The surface that the binder covers is built mostly from helices, some near the start of the target's chain and others from its second half. It mixes charged and polar side chains with aliphatic and aromatic ones. The target is an HTH gntR-type domain-containing protein from Sneathiella, possibly just one domain of it, and the binder is a 63-residue minibinder.

Target sequence: MKNKSGAVRSDTYERLKKAIIKGKYAPGELVQISEFARDLGVSRTPVREALSTLERDFLVDLIDGRGAIIRPINIDEIRNINQLREIVDGLAARLSAKLMPNGVIQDLRSRFEPMLSNPEMAETEIHSQLSHKLHKAITDSCGNWVVQAQWRHLDIAFSRIKLKGWEIWRDSAEKREISMRRLHEHMEIIDALEKRDPERAEIAARNHIVRATEDVLKFMVNPYQ

Starting binder: SKEKAAEIVDRILKVGDDDPEEKIKKMIKFIKDSKAIGSTLSLEEILEDFLDMLENGDDFMPI

In silico complex, binder last:
Amino acid sequence: MKNKSGAVRSDTYERLKKAIIKGKYAPGELVQISEFARDLGVSRTPVREALSTLERDFLVDLIDGRGAIIRPINIDEIRNINQLREIVDGLAARLSAKLMPNGVIQDLRSRFEPMLSNPEMAETEIHSQLSHKLHKAITDSCGNWVVQAQWRHLDIAFSRIKLKGWEIWRDSAEKREISMRRLHEHMEIIDALEKRDPERAEIAARNHIVRATEDVLKFMVNPYQ
Amino acid sequence: SKEKAAEIVDRILKVGDDDPEEKIKKMIKFIKDSKAIGSTLSLEEILEDFLDMLENGDDFMPI
Repeated sequence: MKNKSGAVRSDTYERLKKAIIKGKYAPGELVQISEFARDLGVSRTPVREALSTLERDFLVDLIDGRGAIIRPINIDEIRNINQLREIVDGLAARLSAKLMPNGVIQDLRSRFEPMLSNPEMAETEIHSQLSHKLHKAITDSCGNWVVQAQWRHLDIAFSRIKLKGWEIWRDSAEKREISMRRLHEHMEIIDALEKRDPERAEIAARNHIVRATEDVLKFMVNPYQ
Repeated sequence: SKEKAAEIVDRILKVGDDDPEEKIKKMIKFIKDSKAIGSTLSLEEILEDFLDMLENGDDFMPI
């Protein structure tokens, strides 16, 4: 289904994005347009269009007339993306504190709050799905289409960062603690939205991105901790 | 409604290339876990959440 925000992401785009996120193409690998087209069984035109969109989503660098290089997932890349995401998510939360319907806020609370007494659930796919639901609801409710457009690009770029974090600690003793930190951060955002407090909502959303980023970077710097 | 829930399940089964039996197992686990957390959620709401998870292709760390 076409995106109603004005950006169309094709089947070719979705297939390439999934392949890149799952690591089919190594970071730093130059892949020619013809190679992408062969891999997907399509002509070069939809590939060229998809690569342009993937560049705007921070997943590749276009190389004039040749193809694309897959962007790396390293400390600098994560820091750069999340510095902007911190500001964008913060502004979206500030605006949504005034605009998000009470029914949406209460629905979000009803989904997150039970995990406070069920910590095993904070470690599950439900928490991950609800986290994305929360951020998307904030962005959808913020009333600023430019913020919404930028958030989408950053959210797509962030998918690889999320995967990196998961790979680092999914089997670690720290998984429970990290998941509970995220849960309390999510509840802080929801509390601020419910109180209609724009400055508190902005700070909560920014702190959430900062703390989550610190957790990912901490393990990338010292994976033996 | 049951008709709406069945429609959502139909869409769930069409997402991706995953083994349908494994997808059904994941869906049932998701429903059970969701009911254990939030007893007031409708089946439709739970199924929409699961479909959203599958379509985003991303069951990673919450952020």

Structures and outcomes here are computed, not measured, with each mutation's effect inferred from how a model rates the predicted interface. Every mutation is in the binder, and every mutant is compared with its parent, the best design up to that point. The starting binder has no reliably predicted placement on the target.

## Mutant 1: positions 38, 45 and 49

Gly38→Ile + Glu45→His + Asp49→Glu makes the design less likely to bind, by the model. The mutations add a branched side chain to a loop and alter two acids on helix 3. Neither parent nor mutant settles convincingly on the target, so contacts cannot explain the decline. The starting design remains the parent.

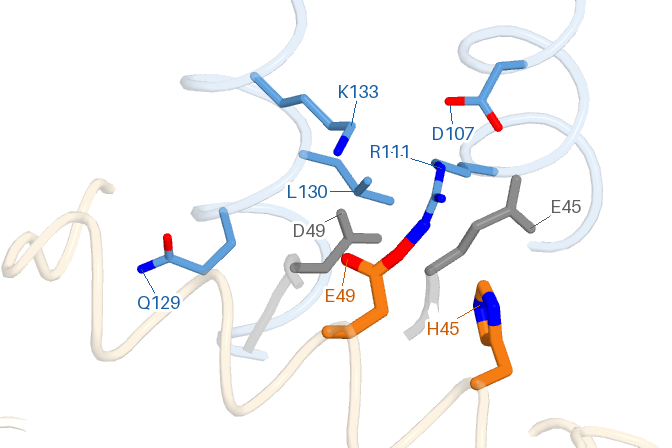
Asp49→Glu and Glu45→His near target Asp107, Arg111, Gln129 and Lys133, with old side chains gray, new ones orange and target residues blue. Dashes in these pictures mark polar contacts in a single prediction; the text follows the consensus of the predictions, so the two can differ.

## Mutant 2: position 37

With Ile37→Met, the modelled interaction gets stronger. The binder now takes a definite position, with Met37 on helix 2 lying against the target's Pro114, Asn118 and Met121. Methionine is longer than isoleucine and unbranched, which probably lets it mould itself to this largely nonpolar patch. The mutation is kept.

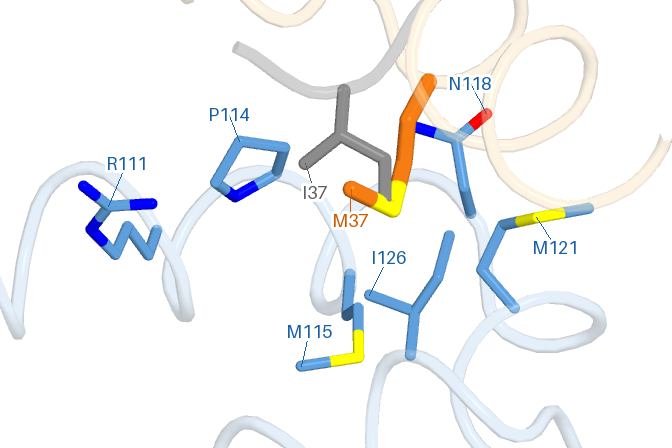
Ile37→Met with target Pro114, Met115, Asn118 and Met121.

## Mutant 3: positions 37 and 49

Met37→Arg + Asp49→Glu is far less likely to bind, by the model. In the parent, Met37 covers its patch while Asp49 forms a salt bridge with target Arg111 and rests against Gln129. The mutant has no dependable placement. A charge among nonpolar groups could be costly, as could a longer acid that misplaces the bridge, and the two effects cannot be separated. Both mutations are dropped.

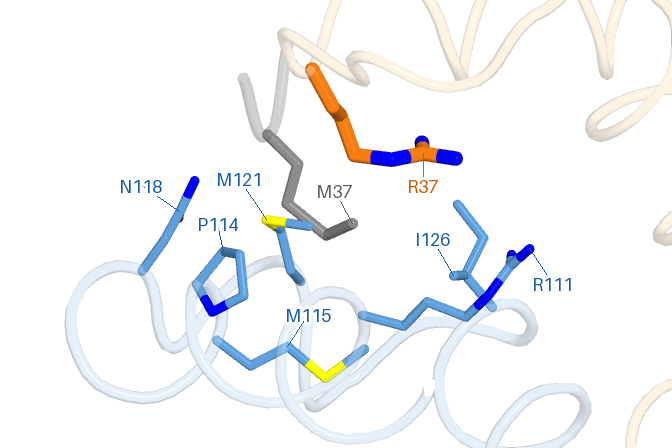
Met37→Arg with target Arg111, Pro114, Met121 and Ile126.

## Mutant 4: position 60

Phe60→Gly strengthens the modelled interaction. The phenylalanine, in the binder's C-terminal tail, lay against target Lys22 and Leu163, whereas the glycine makes a backbone hydrogen bond to Ser128. Its neighbour Met61 gains a backbone-to-backbone hydrogen bond with target Lys162 and contacts with Gly165 and Trp169. Removing the ring apparently lets the tail bend and lie closer to the surface. Gly60 is carried forward.

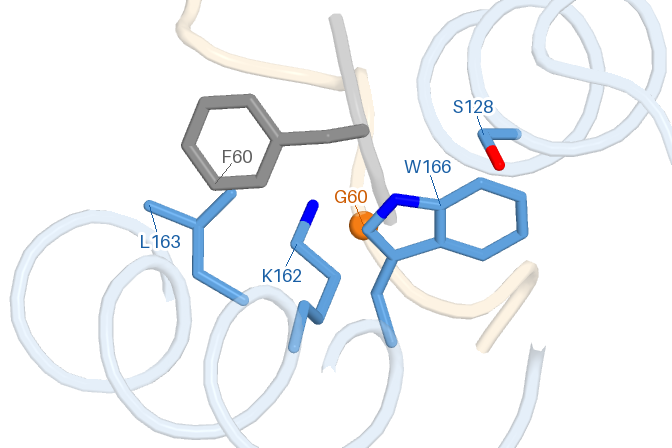
Phe60→Gly with target Ser128, Lys162, Leu163 and Trp166, the old binder laid onto the new pose.

## Mutant 5: positions 41 and 49

The modelled interaction becomes much weaker with Leu41→Tyr + Asp49→Leu. Both original residues meet target Arg111, the loop residue Leu41 by packing and Asp49 by charge, and without them the model cannot place the binder with confidence. Leucine cannot form a salt bridge, and tyrosine may crowd the arginine. Either could be responsible, and the parent stands.

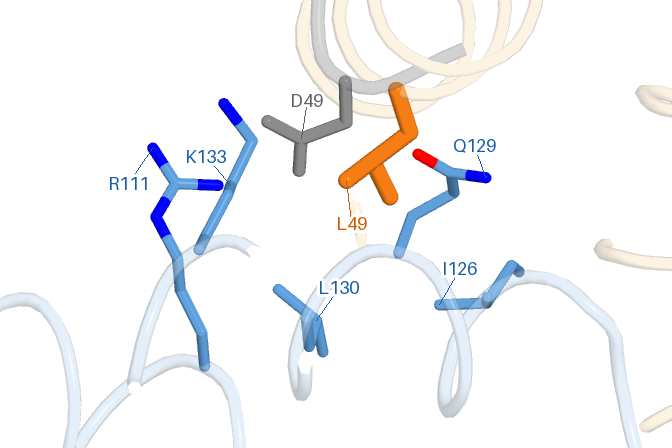
Asp49→Leu with target Arg111, Gln129 and Lys133.

## Mutant 6: positions 18, 30 and 59

Asp18→Pro + Phe30→His + Asp59→Ala lowers the modelled likelihood of binding. Proline gives up the salt bridge between binder Asp18 and target Lys22. His30 still meets target Ile126, though with a more polar ring, and Ala59 rests on Glu125, which the aspartate only grazed. Binder Asp58 also loses its contact with target His132 and its bridge to Lys162. The lost charge pairs are a plausible cost, and none of the mutations is retained.

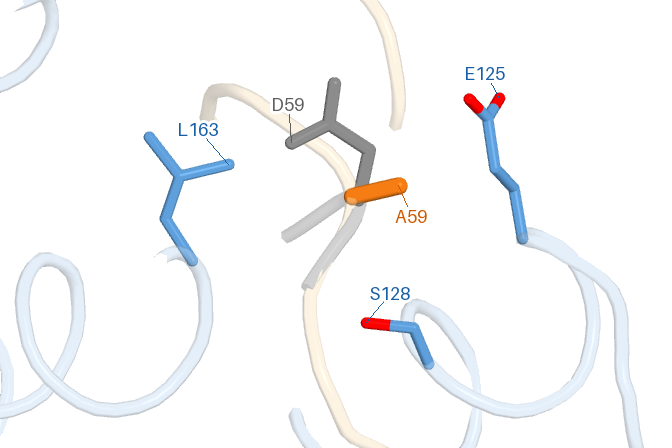
Asp59→Ala with target Glu125, Ser128 and Leu163.

## Mutant 7: positions 34 and 63

By the model, Ser34→Asn + Ile63→Val is more likely to bind. Asn34 on helix 2 only brushes target Ile126, as serine did. The terminal Val63 keeps the backbone hydrogen bond to target Ser131 and the packing against Phe158 and Ala212, and adds His208. Binder Pro62 moves from target Trp169 to Trp166 and gains a backbone hydrogen bond to His186. The tail may be better seated, though neither mutation can be credited alone. This becomes the parent.

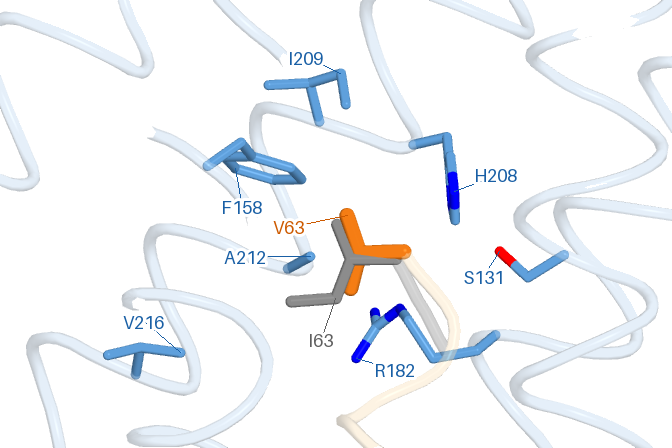
Ile63→Val with target Ser131, Phe158, His208 and Ala212.

## Mutant 8: positions 57, 58 and 59

For Gly57→Asp + Asp58→Ala + Asp59→Glu, the modelled interaction is much stronger. Gly57 had no lasting contact, but Asp57 forms salt bridges with target Lys17 and Lys18, lies against Ile21 and hydrogen-bonds through its backbone to Ser159. Ala58 still touches target His132, without the former hydrogen bond. Glu59 reaches target Lys22, where the shorter aspartate made only glancing contacts nearby.

These loop acids also approach like charges, Asp57 near target Glu14 and Glu59 near Glu125, but pairing with the lysine cluster seems to outweigh the repulsion. All three mutations are kept.

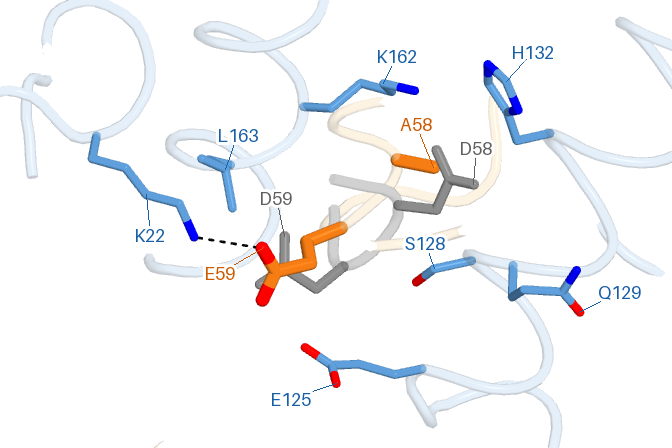
Asp59→Glu and Asp58→Ala with target Lys22, Glu125 and His132.

## Mutant 9: positions 45, 54 and 60

Glu45→Leu + Leu54→Phe + Gly60→Asp leaves the design much less likely to bind, by the model. Position 45 has no persistent contact before or after. Phe54 only skims target Lys18, to which Leu54 made a backbone hydrogen bond. Asp60 keeps the bond to target Ser128 but sets a carboxylate against the hydrophobic Leu163 and Trp166. That mismatch, with the loss of glycine's flexibility, is a plausible but unisolated cause. The parent is unchanged.

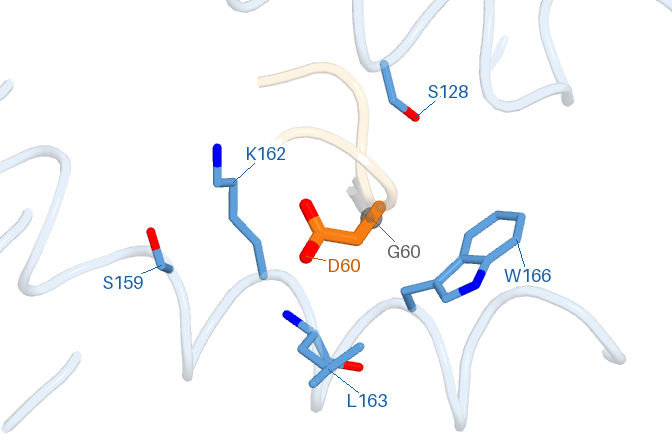
Gly60→Asp with target Ser128, Leu163 and Trp166.

## Mutant 10: positions 30 and 33

Phe30→Ala + Asp33→Ser weakens the modelled interaction. The phenylalanine spans target Glu125, Ile126 and Gln129, while alanine scarcely reaches the latter two. Ser33 retains target Ile126 but loses Met121, and binder Asn34 and Met37 lose their packing on Ile126. Helix 2 seems to need bulk on this face, and a new bridge from binder Asp49 to target Lys133 does not compensate. The mutant is set aside.

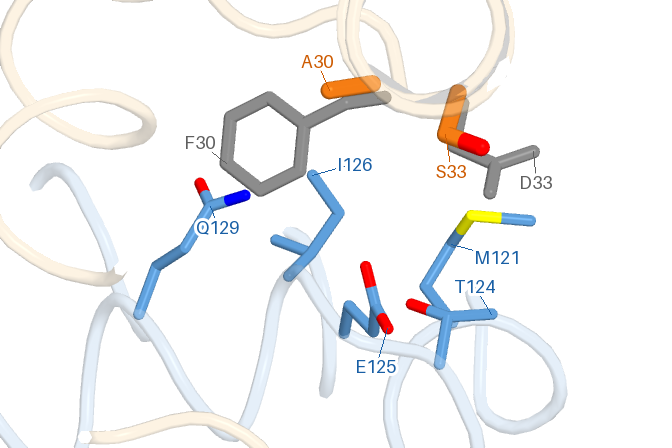
Asp33→Ser and Phe30→Ala with target Met121, Glu125, Ile126 and Gln129.

## Mutant 11: position 63

Restoring the original residue with Val63→Ile leaves the modelled interaction about the same. Isoleucine keeps target Ser131, Phe158 and Ala212 as partners, although a backbone hydrogen bond to Arg85 disappears. The site appears to accept either branched side chain, which cautions against crediting valine alone for mutant 7. Val63 stays.

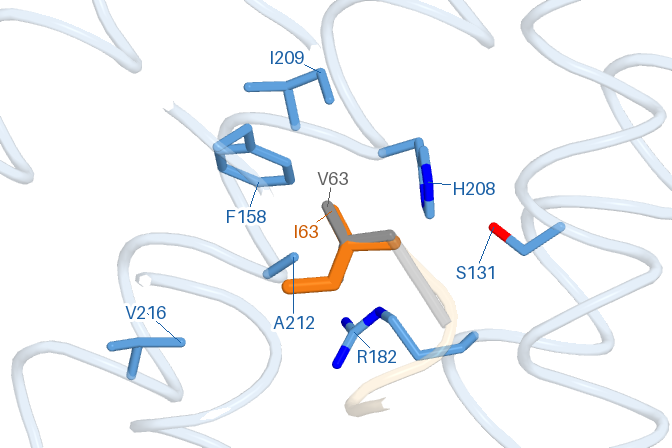
Val63→Ile with target Ser131, Phe158 and Ala212.

## Mutant 12: positions 26 and 34

Lys26→Arg + Asn34→Trp raises the likelihood of binding, by the model. Lysine hardly reached target Glu125, whereas Arg26 forms a salt bridge with it, despite approaching the positive Lys22. Asn34 lay against target Ile126 alone, and the broad indole of Trp34 also covers Arg111 and Leu130. Binder Asp49 gains a bridge to target Lys133. Added nonpolar burial and charge pairing could each contribute, and both mutations pass into the parent.

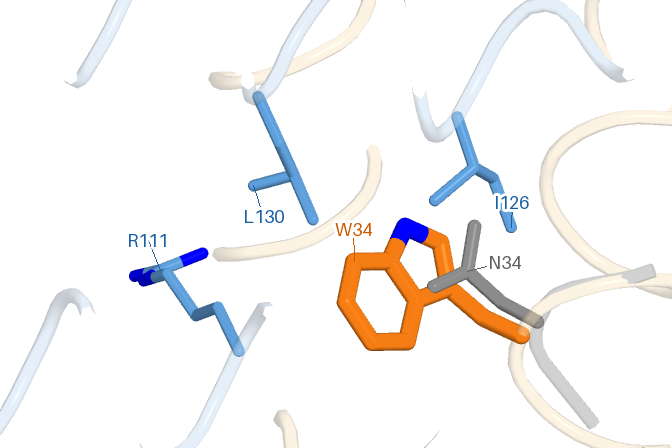
Asn34→Trp with target Arg111, Ile126 and Leu130.

## Mutant 13: position 59

The model finds Glu59→Tyr about as likely to bind as its parent. The salt bridge with target Lys22 gives way to ring packing on Leu163, and binder Asp57 loses its backbone bond to target Ser159. Either the exchange is even or the bridge matters little, which hints that the gain in mutant 8 owes more to the other mutations. Glu59 is retained.

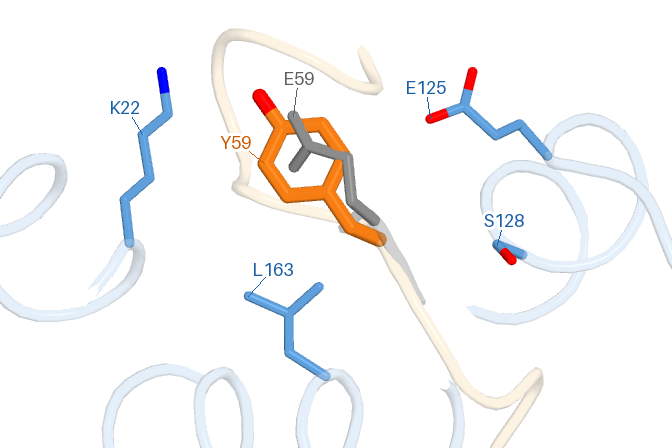
Glu59→Tyr with target Lys22, Glu125 and Leu163.

## Mutant 14: positions 26 and 41

Arg26→Gln + Leu41→Ile makes no appreciable difference to the modelled interaction. Glutamine replaces the bridge to target Glu125 with a hydrogen bond and removes the like charge near Lys22. Ile41 has only slight contact with target Arg111, which now pairs with binder Glu45. A positive charge at 26 thus looks dispensable, pointing indirectly to Trp34 for the gain in mutant 12. Neither mutation is adopted.

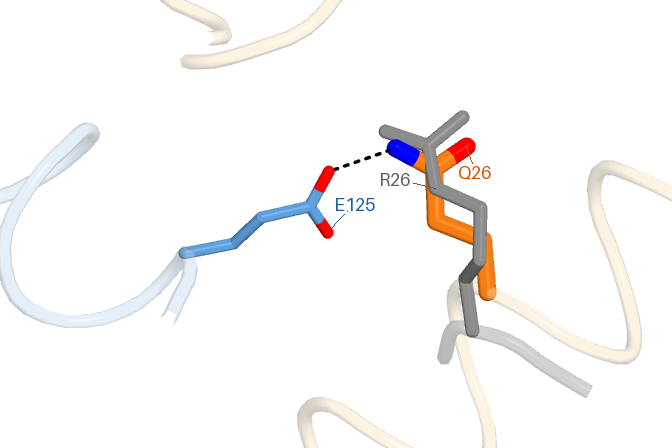
Arg26→Gln with target Glu125.

## Mutant 15: position 36

With Ala36→Lys, the modelled interaction holds level. Alanine on helix 2 just grazes target Asn118 and Met121, and lysine lies against Met121 without forming a salt bridge. This position is probably at the rim of the interface, where extra contact earns little. Ala36 remains.

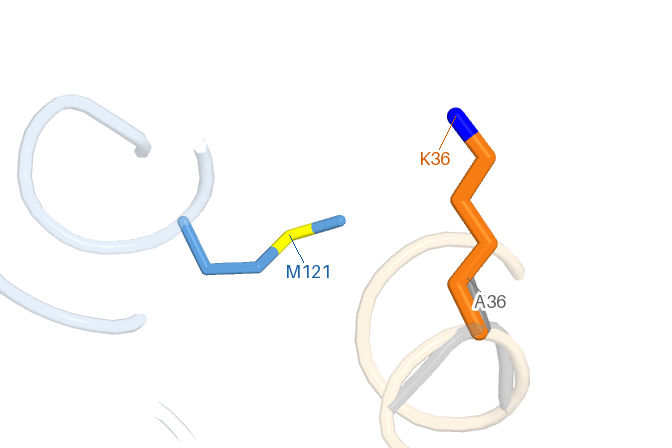
Ala36→Lys with target Met121.

## Mutant 16: positions 30 and 53

The modelled interaction gets weaker with Phe30→Trp + Met53→Val. Tryptophan meets the same target residues as phenylalanine, but the shorter Val53 on helix 3 keeps only Gln129 and loses Glu125. Binder Asp33, Asn56 and Asp57 lose contacts with target Ile126, His132 and Ser159, respectively. A larger ring and a β-branched helix residue may together shift the fit, and both are discarded.

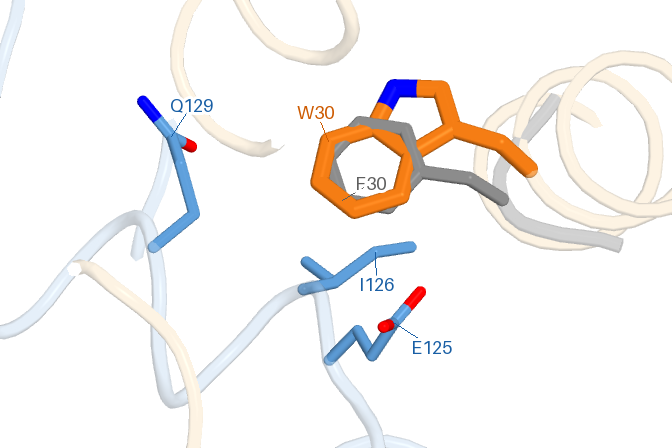
Phe30→Trp with target Glu125, Ile126 and Gln129.

## Mutant 17: position 54

Leu54→Phe on its own is neither more nor less likely to bind, by the model. This helix 3 residue hydrogen-bonds to target Lys18 through its backbone, which either amino acid can supply. The steep decline of mutant 9 therefore more probably arose from its other mutations, although the parent has since changed. Leu54 stays.

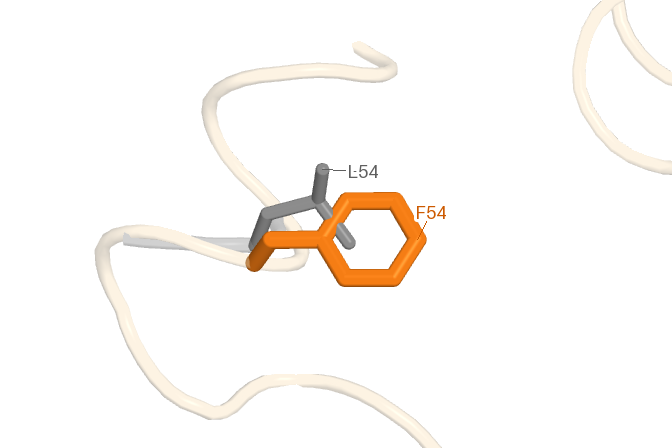
Leu54→Phe, with no target residue close enough to be drawn.

## Mutant 18: positions 45 and 56

Glu45→Thr + Asn56→Asp leaves the modelled likelihood of binding essentially unchanged. Position 45 remains at the fringe of target Arg111. Asp56 adds a hydrogen bond to its packing on target His132, while binder Asp49 loses the bridge to Lys133. These polar changes may cancel or simply matter little, and the parent is kept.

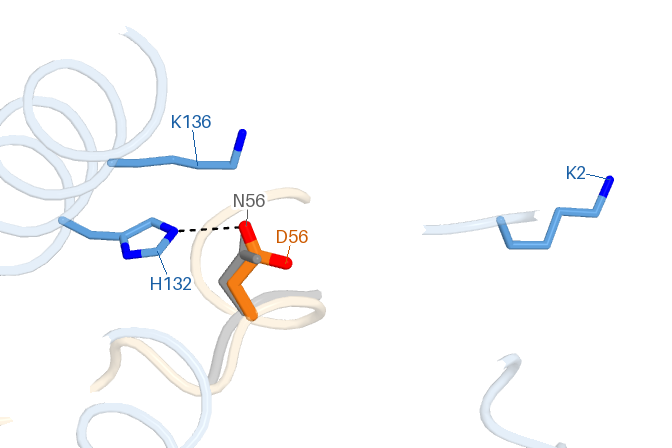
Asn56→Asp with target Lys2, His132 and Lys136.

## The resulting design

The best design is mutant 12, which carries Lys26→Arg + Ser34→Trp + Ile37→Met + Gly57→Asp + Asp58→Ala + Asp59→Glu + Phe60→Gly + Ile63→Val relative to the start. Its interface is confidently predicted, and by the model it is far more likely to bind than the starting design.

Final binder: SKEKAAEIVDRILKVGDDDPEEKIKRMIKFIKDWKAMGSTLSLEEILEDFLDMLENDAEGMPV

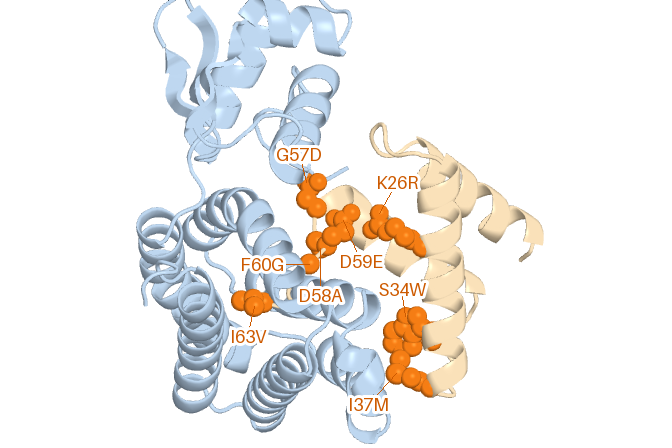
The whole final complex, with the target pale blue, the binder pale orange and side chains that differ from the start as orange spheres.

## What the target wants

On helix 2, the predictions favor substantial hydrophobic side chains: Phe30 and Trp34 around target Ile126, and a flexible Met37 against Pro114 and Met121. On helix 3, they favor keeping Asp49 between target Arg111 and Lys133, and Met53 against Glu125 and Gln129.

In the tail, they favor an acid at 57 facing target Lys17 and Lys18, and glycine at 60. Beyond it, Met61 and Pro62 lie against target Trp166, and valine or isoleucine at 63 fits by Phe158 and Ala212, with backbone hydrogen bonds along this stretch. Positions 26, 36, 45, 54, 56 and 59 each tolerate an alternative residue.

The predictions argue against a charge at 37, a side chain at 60, tyrosine at 41, shrinking 33 or 53, and replacing Phe30 or Asp49. Most of these warnings come from combined mutations, so they are less certain than the preferences for Met37 and Gly60, each established in the model by a single change.